Student: The target is a DUF2511 domain-containing protein from Morganella: MKALALIPLLLVGAAQAAPLKTISKFEFGESWPFTREEVMINCREGHALWVINPSTLMSYPLNDVAAEQAKAQKMKVTDLSVILLKRPDDAEKYRDIAPVIEAAEALCGEK

The starting binder is a nanobody: QLQLVESGGGLVQAGGSLRLSCTASGFTFAMGWFRQGPGKEREFVASIFSSGDSTYYADSVKGRFTISRDNAKNTLYLQMNSLKSEDTAVYYCAANGGRLFSGENGNPYWGKGTRVTVSS

Predicted structure:
Amino acid sequence: MKALALIPLLLVGAAQAAPLKTISKFEFGESWPFTREEVMINCREGHALWVINPSTLMSYPLNDVAAEQAKAQKMKVTDLSVILLKRPDDAEKYRDIAPVIEAAEALCGEK
Amino acid sequence: QLQLVESGGGLVQAGGSLRLSCTASGFTFAMGWFRQGPGKEREFVASIFSSGDSTYYADSVKGRFTISRDNAKNTLYLQMNSLKSEDTAVYYCAANGGRLFSGENGNPYWGKGTRVTVSS
């Protein structure tokens, strides 16, 4: 923590700023579901969960809440499957995103 | 709705340096630089998220370019050193932020770009 506490920098993270967290294939190991080795995740108001590809800055909804919030604002989204790996034992199915949803939900409890 | 305005482009000789800036109209979660060279598709250059310490670079610019941001000013920077002719491009600022988080189809918001020309 910097000793410059009076600067507006601390205020930039004020209300409605949801934490962003980078997660990686290295951290998740075999449970990693994305075609990229790192992504950013966040939780917005109402537990709307999003993932961002840091090399494209494309955003994808992780849950129905995020998708419904976008739809309510007349915004189209891109389906998450475009960045999902197939299962190693069943190429007809995408890898499970539950571990990523759990990680993003943990951000909702933070500021 | 989130507006991004780039500046700092210009003509520079190979081996030279330039610093690009991009000011956002509001708070952003992630920001980045992309570029489009003559006859090429737009490509990723670098990105940074709001904490300021997680940065990502395309392999072609690692060690030569440095991305940074000043959250108090809602401003993104790209320090470009050791410039090469292949760095000639229009450089675009991009961001996720504002009320809707992103634009249509999950795209980031985009600036209009600033031109960088590197002469031999």

Where do they meet?

Tutor: Numbering sequentially along each chain, binder Phe29, Phe49 and Tyr56 cover a patch around target Leu20, Thr22 and Met40. Binder Phe101 lies against target Asn42, Arg44, Trp50, Ile52 and Ser59, while binder Asn105 and Gly106 pair backbones with target Lys76 and Ser59. All structures and binding effects here are computed, not measured. Each trial is compared with the reference, the best design so far.

Student: Does the variant with Arg99 to Lys and Asn105 to Val lose affinity?

Tutor: Yes, a loss is predicted. Position 99 gives up hydrogen bonds to target Arg44 and Gln73. Position 105 trades those to target Lys76 and Thr78 for packing against Met75 and Val77. The binder also shifts, and neither mutation can be blamed alone.

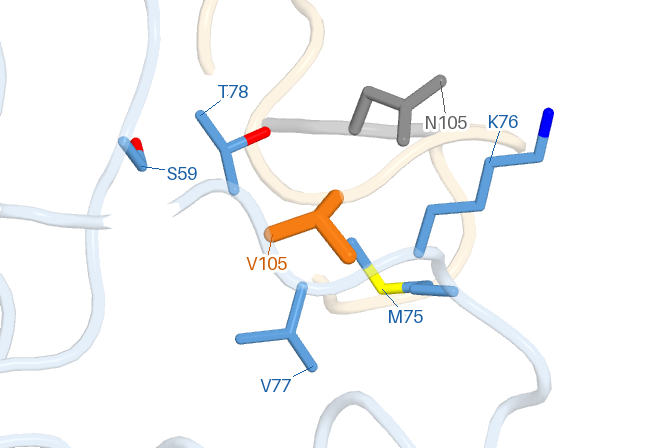
Asn105 to Val near target Met75 to Thr78, with the old side chain gray, the new orange and target residues blue. In every panel, a dashed line is a polar contact in that particular model; the text goes by what most predictions agree on, which may be fewer bonds.

Student: Is Arg99 to Tyr harmful or helpful?

Tutor: Harmful, by prediction. Tyrosine only grazes target Arg44, losing both hydrogen bonds, and binder Phe101 leaves target Asn42, Arg44 and Trp50. The new ring may unsettle the loop.

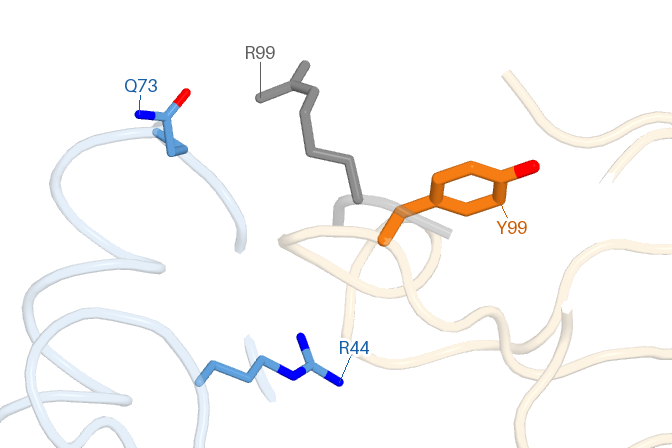
Arg99 to Tyr beside target Arg44 and Gln73.

Student: Should I expect Pro108 to Gly to boost binding?

Tutor: No, expect a steep decline. Proline rests against target Leu57, whereas the glycine variant cannot be placed reliably. Losing both packing and backbone stiffness is a plausible cause.

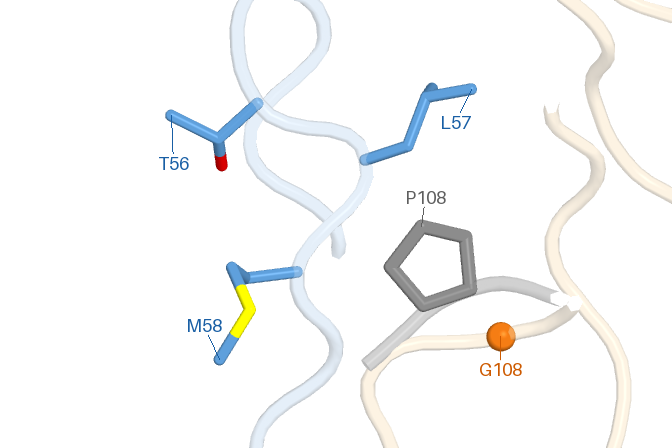
Pro108 to Gly, overlaid on the earlier pose, near target Leu57.

Student: Which way does Phe49 to Asn move binding?

Tutor: Upward: predicted binding improves, and this becomes the reference. Phenylalanine contacts target Leu20 and Met40, asparagine only Met40, so the contacts don't explain the gain.

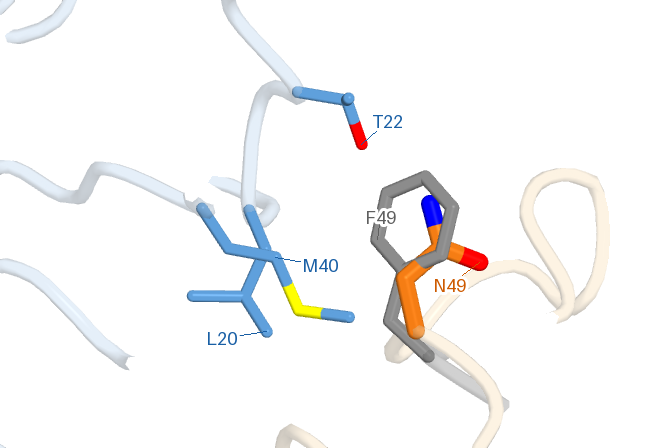
Phe49 to Asn beside target Leu20, Thr22 and Met40.

Student: Does combining Gly52 to Asp with Tyr56 to Arg cost affinity?

Tutor: No, modelled affinity rises, and both carry forward. Asp52 brushes target Leu20 and Thr22, where glycine has no lasting contact. Arg56 keeps target Pro54 but exchanges tyrosine's contacts with Thr22, Glu38 and Met40 for a hydrogen bond to Ser55. Binder Asn49 now hydrogen-bonds to target Thr22 and the Leu20 backbone, and binder Phe29 reaches target Asn42. This polar network may explain the pair's benefit.

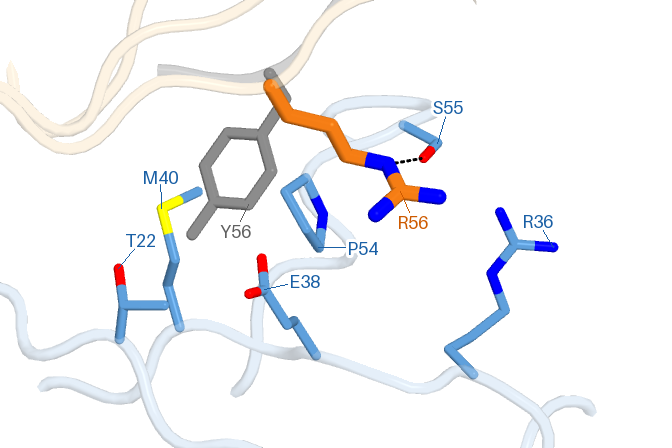
Tyr56 to Arg near target Thr22, Glu38, Pro54 and Ser55.

Student: Are Ser47 to Asn and Leu100 to Ile together harmful or helpful?

Tutor: Very harmful, the prediction suggests. Position 47 keeps its hydrogen bond to the target Pro54 backbone, but position 100 loosens against target Gln73. Binder Phe29 and Ala30 also lose packing, which gains elsewhere apparently cannot offset. The two effects are not separable.

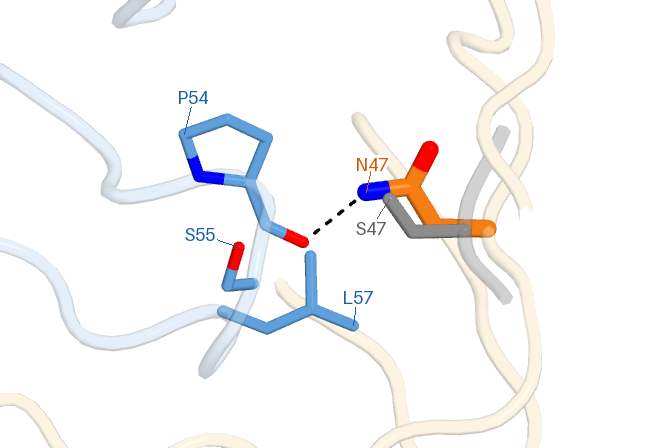
Ser47 to Asn beside target Pro54, Ser55 and Leu57.

Student: Should Asn49 to Leu strengthen binding?

Tutor: No, expect a large drop. Leucine still touches target Leu20 and Met40, but its nonpolar side chain cannot hydrogen-bond to Thr22 or the Leu20 backbone. Similar size seems insufficient.

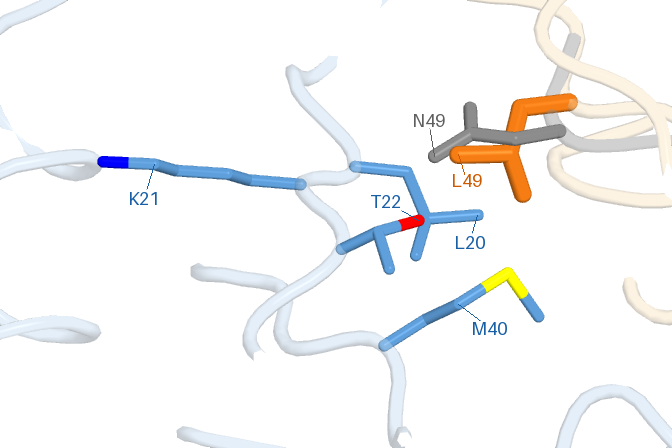
Asn49 to Leu beside target Leu20, Thr22 and Met40.

Student: In which direction does Arg99 to Gln take binding?

Tutor: Neither: predicted binding is about the same, so the reference stays. Both residues hydrogen-bond to target Arg44 through their backbone, suggesting the positive charge at 99 is dispensable.

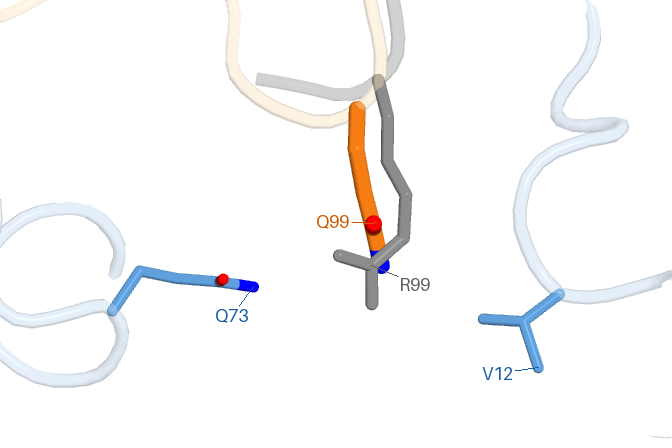
Arg99 to Gln with target Val12 and Gln73.

Student: Does the Ser51 to Met variant lose affinity?

Tutor: No, computed affinity is roughly preserved, and the reference keeps serine. Methionine drops the hydrogen bond to the target Leu20 backbone but retains packing against Pro19 and Leu20, which may suffice.

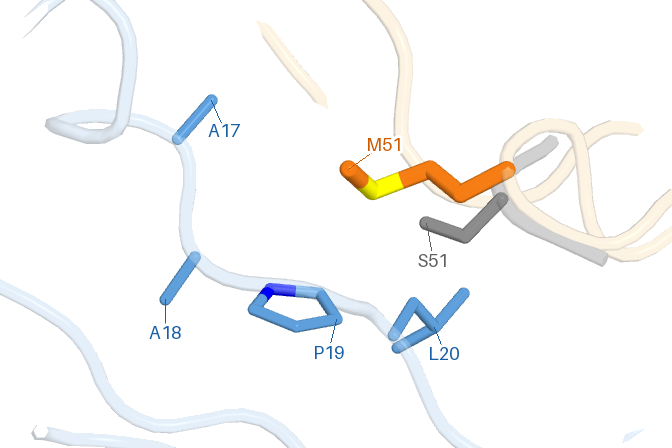
Ser51 to Met beside target Pro19 and Leu20.

Student: Does Ser54 to Phe hurt or help?

Tutor: It is predicted to help, and joins the reference. Serine's hydrogen bond to target Thr22 gives way to a ring lying across Thr22, Glu38, Met40 and Pro54. Covering this partly nonpolar surface, which binder Tyr56 contacts in the starting design, probably outweighs the lost bond.

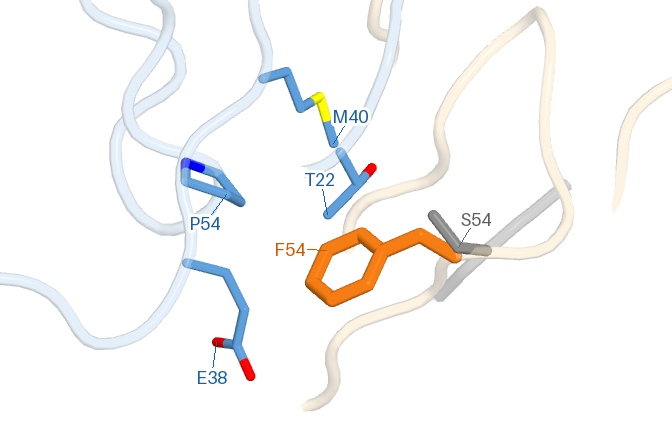
Ser54 to Phe with target Thr22, Glu38, Met40 and Pro54.

Student: Should I expect a boost from Phe29 to Lys with Asn49 to Ile?

Tutor: No, expect a sharp decline. Lys29 keeps target Ala17 and Leu20 but loses Asn42 and Arg44. Ile49 retains only target Met40, with neither hydrogen bond. Either mutation could be responsible, or both.

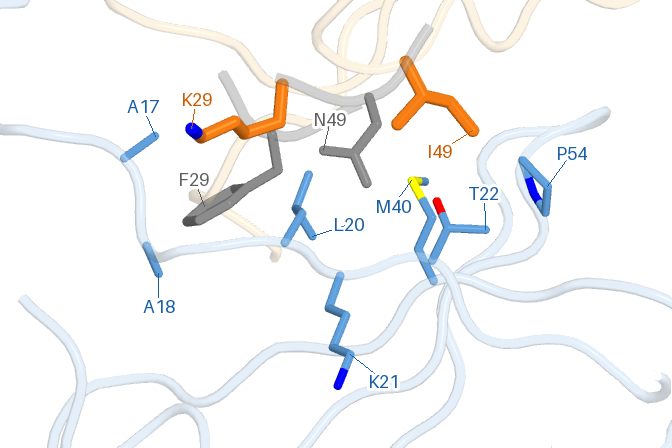
Phe29 to Lys and Asn49 to Ile near target Ala17, Leu20, Thr22 and Met40.

Student: Where does binding go with Phe54 to Ser plus Arg99 to Tyr?

Tutor: Downward: modelled binding deteriorates. Ser54 recovers its bond to target Thr22 but forfeits the ring's packing. Tyr99 settles among target Trp50, Gln69, Ala70, Gln73 and Met75, yet loses the backbone bond to Arg44, while binder Phe101 leaves target Trp50 and Ile52. The new contacts apparently do not repay the combined losses.

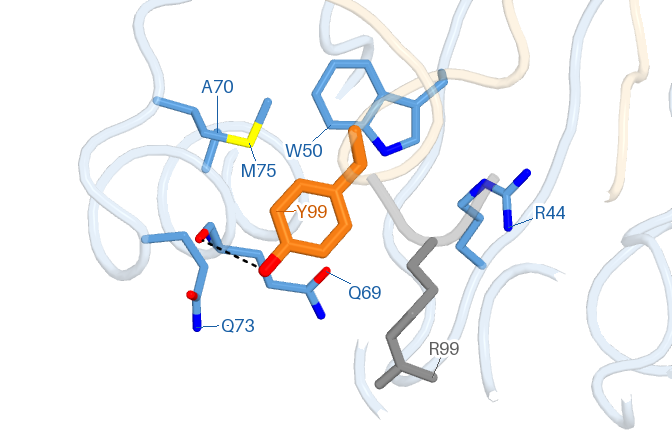
Arg99 to Tyr near target Arg44, Trp50 and Gln69, with the old binder overlaid on the new pose.

Student: Does Ser51 to Gly cost affinity?

Tutor: Yes, predicted affinity falls. Glycine merely skims target Leu20, losing serine's hydrogen bond and its packing against Pro19 and Leu20. Since methionine manages without that bond, packing is the likelier need.

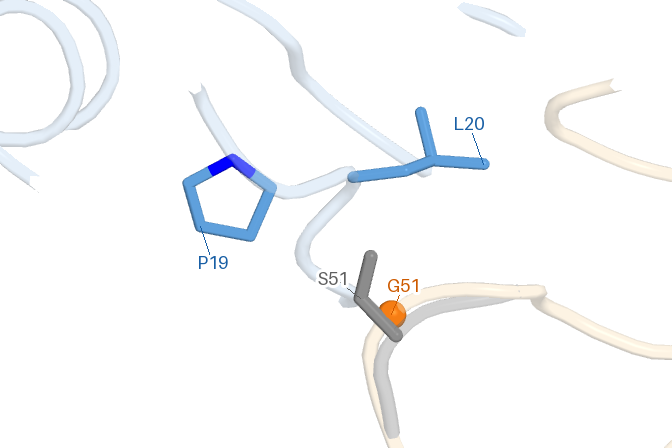
Ser51 to Gly beside target Pro19 and Leu20.

Student: Is Asn49 to Gln harmful or helpful?

Tutor: Strongly harmful, as modelled. Glutamine preserves the packing and the hydrogen bond to target Thr22 but misses the Leu20 backbone. Binder Ser51 and Asp52 also lose contacts, so the longer amide seems to fit this network poorly.

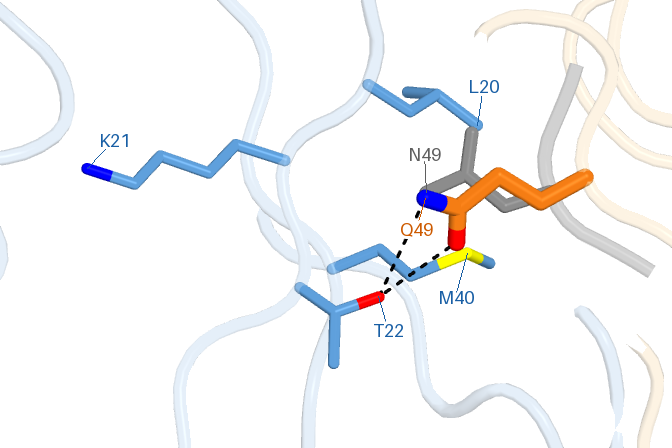
Asn49 to Gln beside target Leu20, Thr22 and Met40.

Student: Should Asn49 to Arg with Gly106 to Tyr boost binding?

Tutor: No, expect much weaker binding. Arg49 reaches target Lys21 and keeps the Thr22 bond, but also misses the Leu20 backbone. Tyr106 loses glycine's backbone hydrogen bonds to target Ser59, perhaps through crowding. This trial cannot apportion the damage.

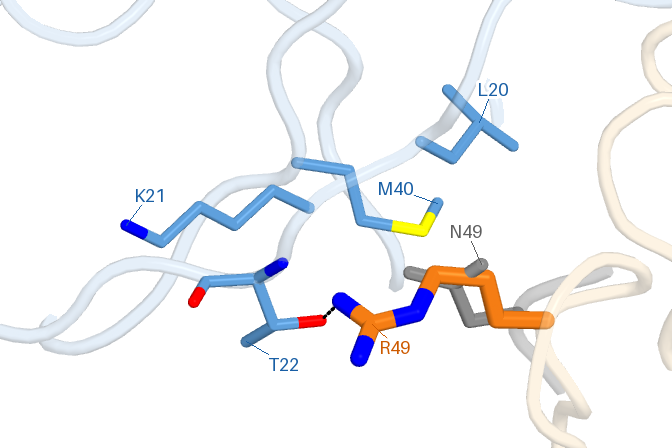
Asn49 to Arg beside target Leu20, Lys21, Thr22 and Met40.

Student: For Gly103 to Tyr with Glu104 to Ile, what is the direction of any change?

Tutor: Downward, in the prediction. Tyr103, like glycine, makes only glancing contact, and Ile104 loses glutamate's packing and hydrogen bond with target Lys76. Binder Arg99 also releases target Arg44, and binder Phe101 leaves target Ile52, suggesting the pair disturbs the loop.

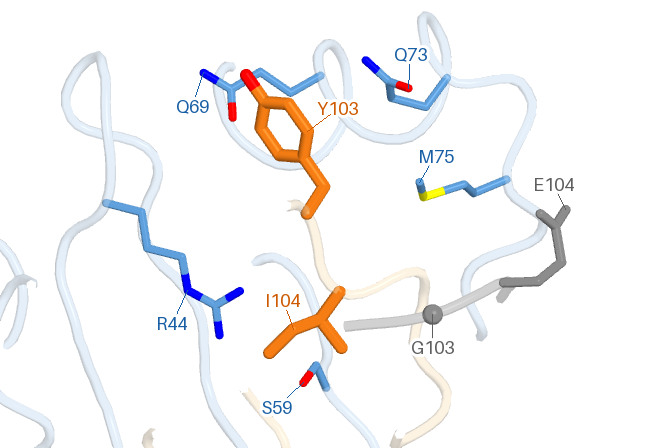
Gly103 to Tyr and Glu104 to Ile near target Gln73 and Met75, with the old binder overlaid on the new pose.

Student: Which design is best overall?

Tutor: The one carrying Phe49 to Asn, Gly52 to Asp, Ser54 to Phe and Tyr56 to Arg. It is predicted to bind far better than the start, with a confidently modelled interface: QLQLVESGGGLVQAGGSLRLSCTASGFTFAMGWFRQGPGKEREFVASINSSDDFTRYADSVKGRFTISRDNAKNTLYLQMNSLKSEDTAVYYCAANGGRLFSGENGNPYWGKGTRVTVSS

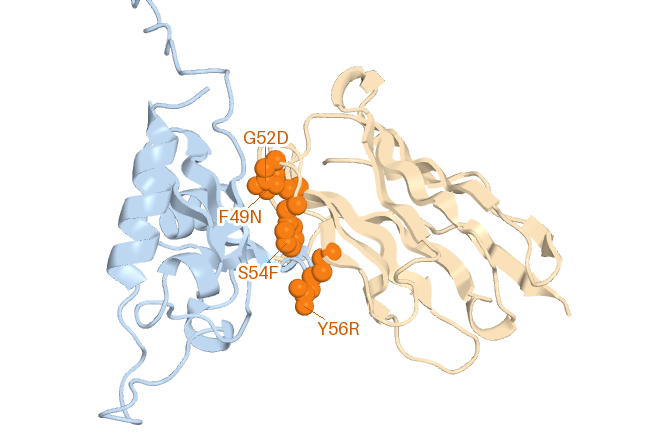
The final complex, with the target pale blue, the binder pale orange and mutated side chains as orange spheres.

Student: What does this target want from a binder?

Tutor: Along target Leu20 to Thr22, the predictions favor short polar side chains, above all binder Asn49 bonding to both Thr22 and the Leu20 backbone. Binder Asp52 adds bonds to target Thr22, and position 51 needs a side chain that packs, such as serine or methionine. They also favor an aromatic ring at binder 54 over target Met40 and Pro54, beside binder Arg56, which forms a salt bridge with target Glu38 in the final design.

Elsewhere they favor preserving the packing of binder Phe29, Phe101 and Pro108, the hydrogen bonds of binder Glu104 to Gly106, and arginine or glutamine at 99. They disfavor hydrophobic or longer residues at binder 49, glycine at 51 or 108, and tyrosine at 99.